# Reading a minibinder's interface with a BrnT family toxin

The binder covers a patch of a BrnT family toxin from Burkholderiaceae where a helix lies beside strands and loops, mixing nonpolar side chains with charged ones. It is an 89-residue minibinder that meets this surface with its second and third helices.

Target sequence: MRISFDPGKDVANNVKHGISLAMAAEIDWSDVMARPDTRSDYRELREIGFGFIGDRLYCVVFTQRGETFHVISLRKANMREVQDYAASY

Starting binder: NDYENLSDEEVKEFIKEFRSKLSEMQEEVETKELTAEELEEMFEEVLGILKQAVELGELHKKFYKELDDANMQALVVARMIKKKLEELQ

None of these binders has been made or assayed, so all structures and outcomes are computed predictions. Each mutant is built on the best design so far, called the incumbent, and every mutation is in the binder.

## 1. V54A, E58L and Y64F

Does the binder bind better with V54A, E58L and Y64F together? No, it is predicted to bind far worse. Originally V54 rests against target M79, R80 and Q83, E58 forms a salt bridge with target R80, and Y64 touches target M79. The mutant cannot be placed reliably on the target, and no single mutation can be blamed.

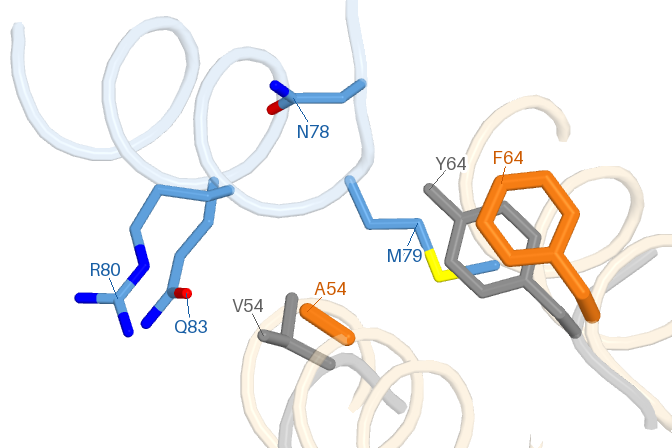
V54A and Y64F near target N78, M79, R80 and Q83, with old side chains gray, new ones orange and target residues blue. Here and below, any dashes link polar atoms that lie close in one sampled model; the text goes by what most predictions agree on, which may be fewer bonds.

## 2. G57S

How does G57S compare with the incumbent? It probably matches it. Serine gives helix 2 a contact with target M79 that glycine lacks, while binder M72 loses target L57. The changes may offset each other.

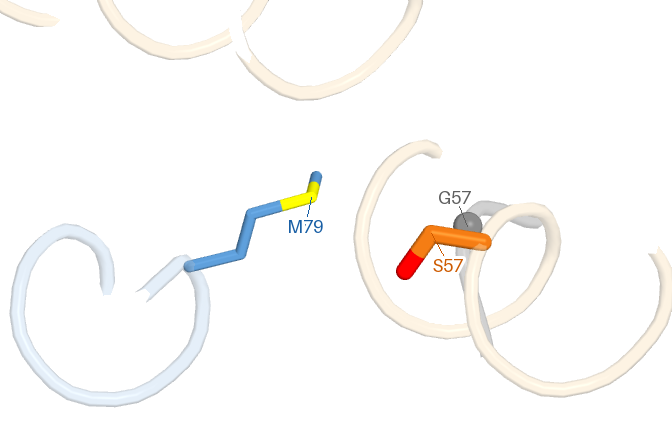
G57S beside target M79.

## 3. L50M

How would binding shift with L50M? It would probably strengthen. Leucine in helix 2 only grazes target V82 and A86, whereas methionine settles against both and Q83. Its longer, flexible chain appears to fill space along the target helix. This mutant becomes the incumbent.

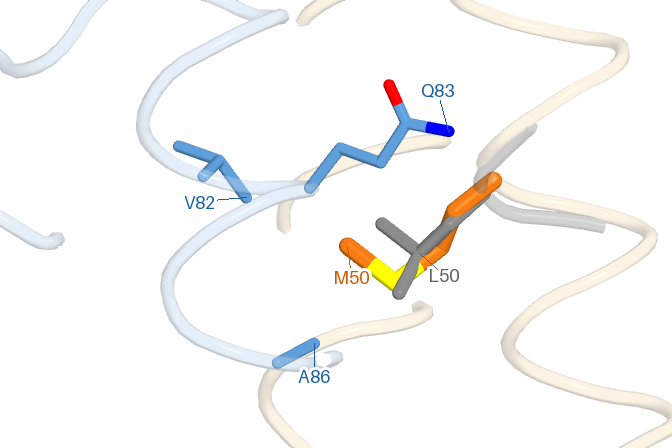
L50M with target V82, Q83 and A86.

## 4. V54I

Does V54I improve binding? No, the prediction is worse. Both side chains meet target M79, R80 and Q83, so the contacts offer no explanation. Isoleucine's extra carbon may crowd a site that valine already fills.

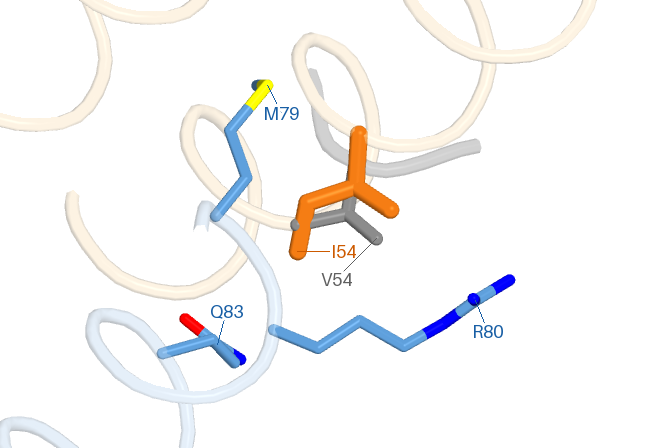
V54I with target M79, R80 and Q83.

## 5. A78R

How does A78R fare against the incumbent? It probably performs about equally. Alanine in helix 3 only brushes target Y89. Arginine lies against target A86 and hydrogen-bonds to its backbone, and binder K51 picks up target Q83, yet these additions bring no predicted advantage.

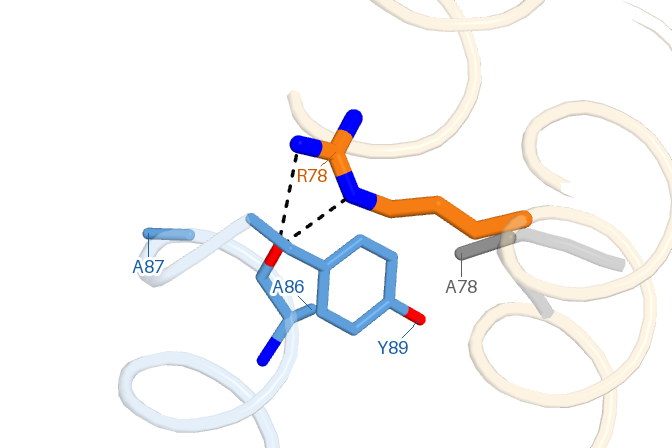
A78R near target A86, A87 and Y89.

## 6. K82Y

What would K82Y do to binding? It would likely strengthen it. Lysine and tyrosine, late in helix 3, both lean on target Y89, but an aromatic ring plausibly offers that partner a broader, more rigid face. K82Y joins L50M in the incumbent.

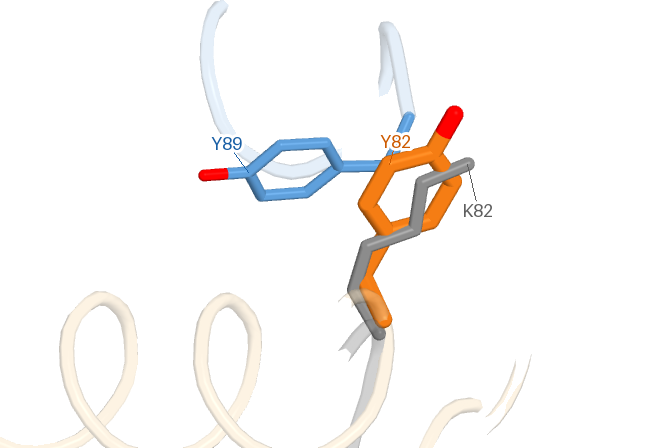
K82Y beside target Y89.

## 7. M72V

Is binding better with M72V? No, it is predicted to be worse. Methionine in helix 3 spans target R56, L57 and V82, while valine keeps only R56, apparently too short for the nonpolar pair. Binder M50 registers a contact with target Q83, but binder L75 loses target Y85 and binder R79 loses its salt bridge to target D31.

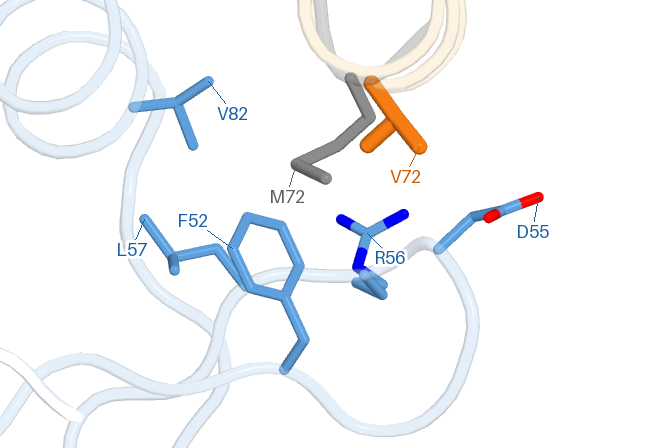
M72V with target F52, D55, R56, L57 and V82.

## 8. N71M

How does N71M measure up to the incumbent? It is probably level. Asparagine in helix 3 touches target M79 and hydrogen-bonds to its backbone. Methionine trades that bond for added contact with target V82 and Q83, while binder M72 and L75 lose target L57 and Y85, respectively. Gains and losses seem to cancel.

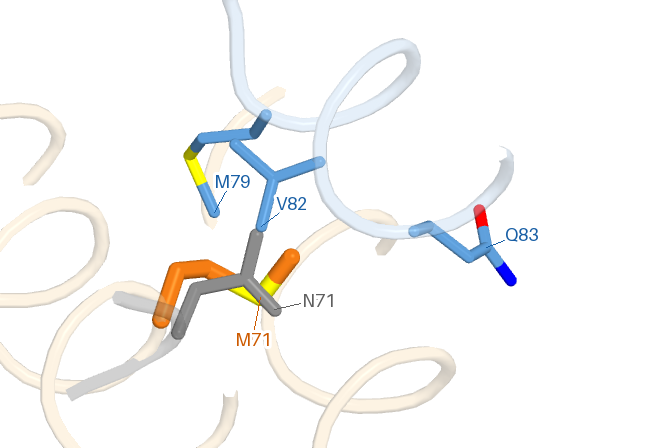
N71M with target M79, V82 and Q83.

## 9. Y64F

How would binding respond to Y64F alone? It would likely weaken. This helix 3 ring stays against target M79 with or without its hydroxyl, so the contacts do not account for the decline.

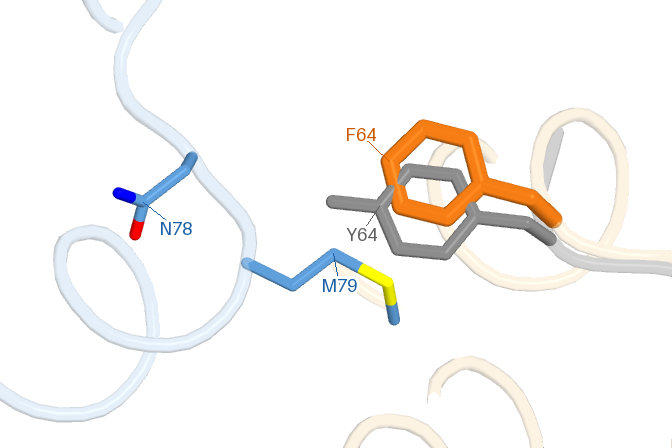
Y64F near target N78 and M79.

## 10. A78Q

Does the binder do better with A78Q? No, it is predicted to do far worse. Alanine has no lasting contact here. Glutamine meets target A86 and Y89 and hydrogen-bonds to the A86 backbone, while binder Y64 gains a bond to target M79's backbone. These gains leave the drop unexplained, especially as the larger arginine was tolerated before K82Y.

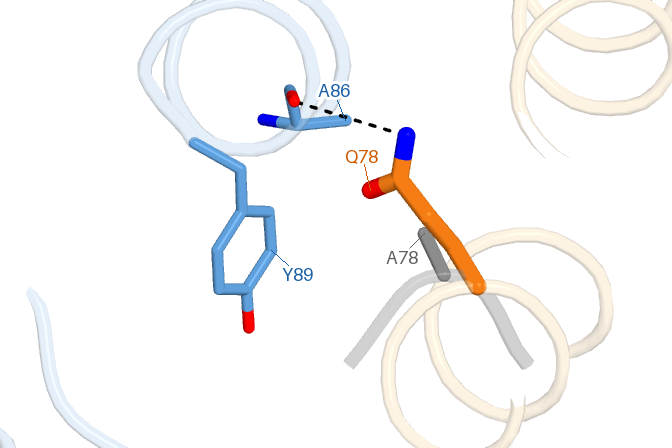
A78Q with target A86 and Y89.

## 11. E24S, D69Q and Q73H

How do E24S, D69Q and Q73H together compare with the incumbent? They probably outperform it. Binder positions 24, in helix 1, and 73, in helix 3, make no persistent target contact before or after. D69Q gives up a salt bridge with target R56, and binder M50 registers contact with target Q83. The cause of the gain is unclear and cannot be assigned to one mutation. All three carry forward.

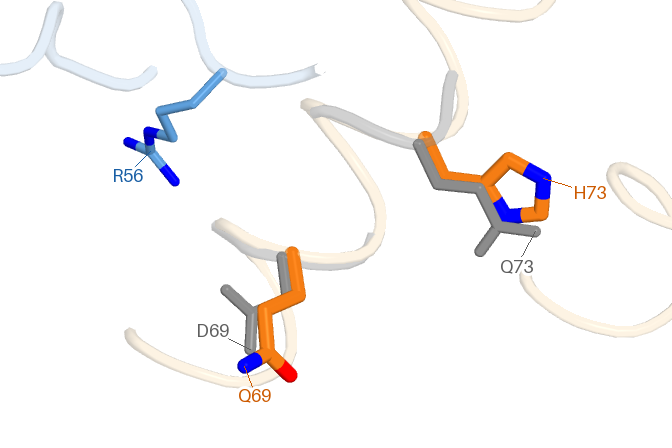
D69Q and Q73H near target R56.

## 12. M72V

How would binding shift with M72V on this new incumbent? It would likely weaken. Valine again keeps target R56 but loses L57 and V82. The binder's L75 contact with target Y85 and R79 bridge to target D31 also vanish again, suggesting that methionine helps seat helix 3.

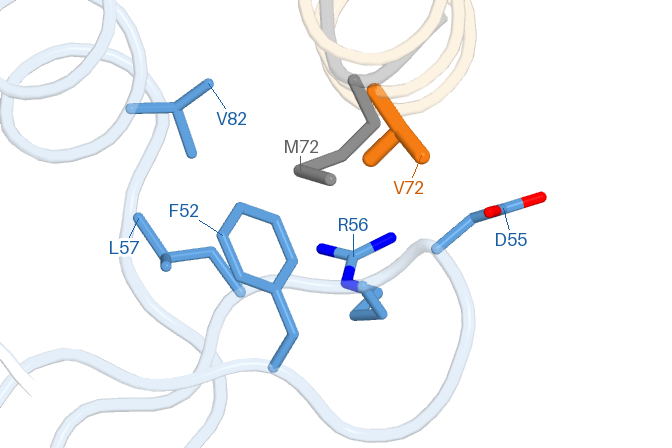
M72V with target F52, D55, R56, L57 and V82.

## 13. V54I

Does V54I help in this background? No, predicted binding is worse. The target partners remain M79, R80 and Q83, so the added bulk reaches nothing new and may fit less comfortably.

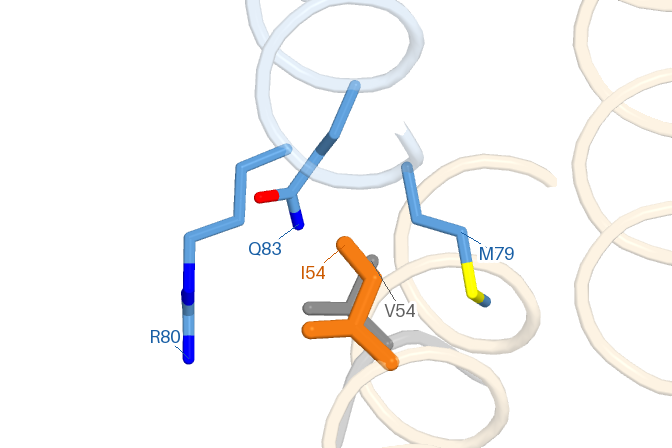
V54I with target M79, R80 and Q83.

## 14. Y64F

How does Y64F compare with the present incumbent? It probably matches it. Either ring touches target M79. Given the earlier decline, the hydroxyl's value is uncertain, but removing it has brought no predicted benefit.

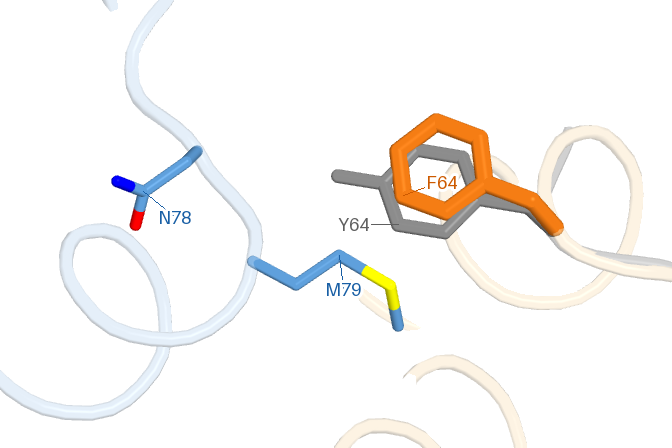
Y64F near target N78 and M79.

## 15. E58Q

What would E58Q do to binding? It would probably change little. Neutral glutamine in helix 2 replaces the salt bridge to target R80 with a glancing touch, and binder V54 also loses R80. The bridge seems dispensable, perhaps because water competes for these charges.

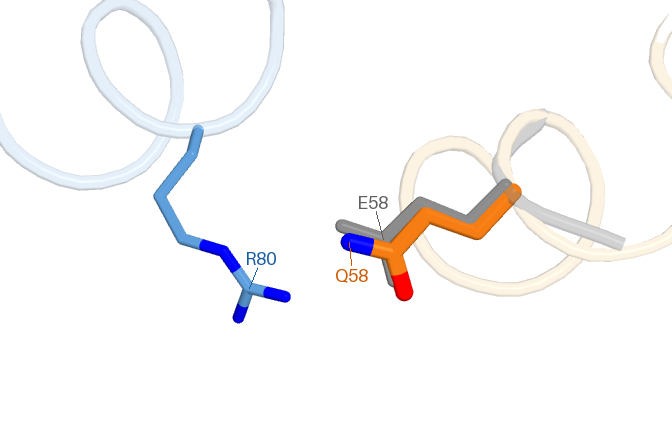
E58Q beside target R80.

## 16. A53K

Is the target bound better with A53K? No, the prediction is far worse. Both residues in helix 2 only skim target M79, and binder L47 gains target A87, which does not explain the fall. A long, charged side chain may be hard to accommodate beside this nonpolar spot.

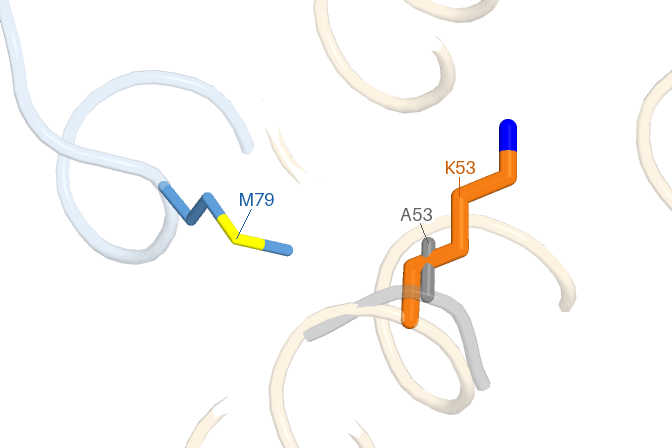
A53K near target M79.

## 17. L47M

How does L47M fare against the incumbent? It probably ties. Leucine in helix 2 already covers target A86, and methionine extends to A87. That extra reach to a small side chain apparently adds little.

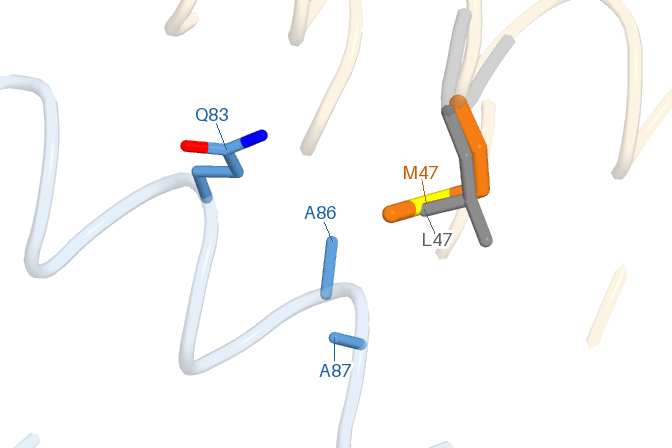
L47M near target Q83, A86 and A87.

## 18. V54I, G57S and N71M

How would binding shift with V54I, G57S and N71M combined? It would likely weaken. I54 keeps valine's partners, S57 adds target M79, and M71 swaps the backbone hydrogen bond to target M79 for contact with V82 and Q83. Meanwhile binder M50 loses target V82 and Q83, and binder D68 loses target M79. V54I is the natural suspect, since only it was unfavorable alone, though crowding among the three is possible.

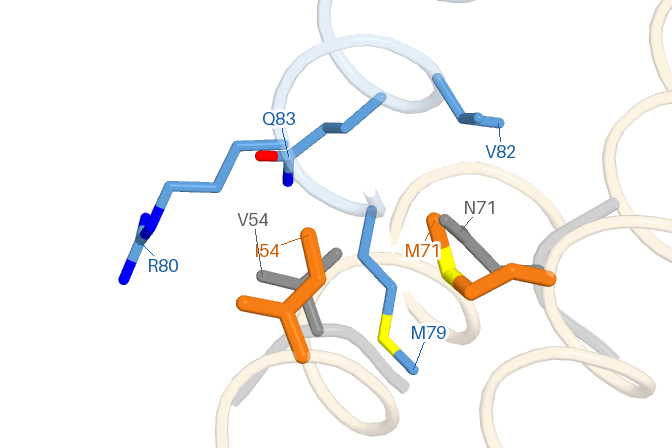
V54I and N71M with target M79, R80, V82 and Q83.

## What the target wants

The best design is mutant 11, carrying E24S, L50M, D69Q, Q73H and K82Y. It is predicted to bind far better than the start, with a confidently modelled interface.

Final binder: NDYENLSDEEVKEFIKEFRSKLSSMQEEVETKELTAEELEEMFEEVLGIMKQAVELGELHKKFYKELDQANMHALVVARMIYKKLEELQ

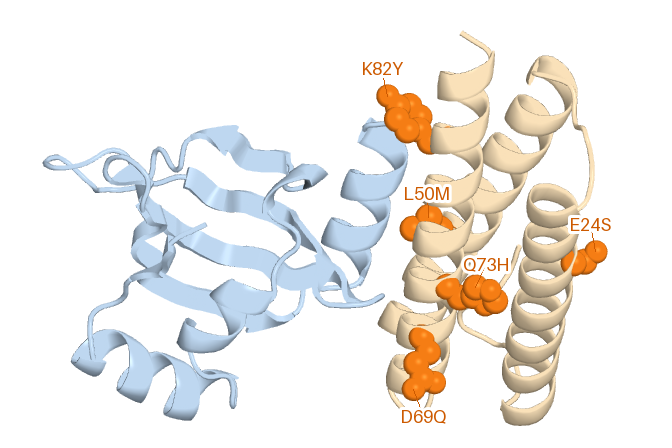
The final complex, with the target pale blue, the binder pale orange and side chains that differ from the start as orange spheres.

The predictions favor well-fitted nonpolar side chains along the target helix from M79 to A86. In the binder, that means methionine at 50, compact valine at 54, leucine or methionine at 47, and a long methionine at 72 to reach target L57 and V82. Tyrosine at binder position 82 is favored against target Y89, and tyrosine is the safer choice at 64, beside target M79.

Binder F43, L67, L75 and V76 add further packing, while binder D68 pairs with target R56 and binder R79 with target D28 and D31, although none of these positions was varied. The salt bridges from binder positions 58 and 69 appear expendable, and 71 accepts asparagine or methionine.

In the binder, the predictions argue against isoleucine at 54, valine at 72, lysine at 53, glutamine at 78, and V54A, E58L and Y64F combined. Extra contacts alone do not ensure better predicted binding.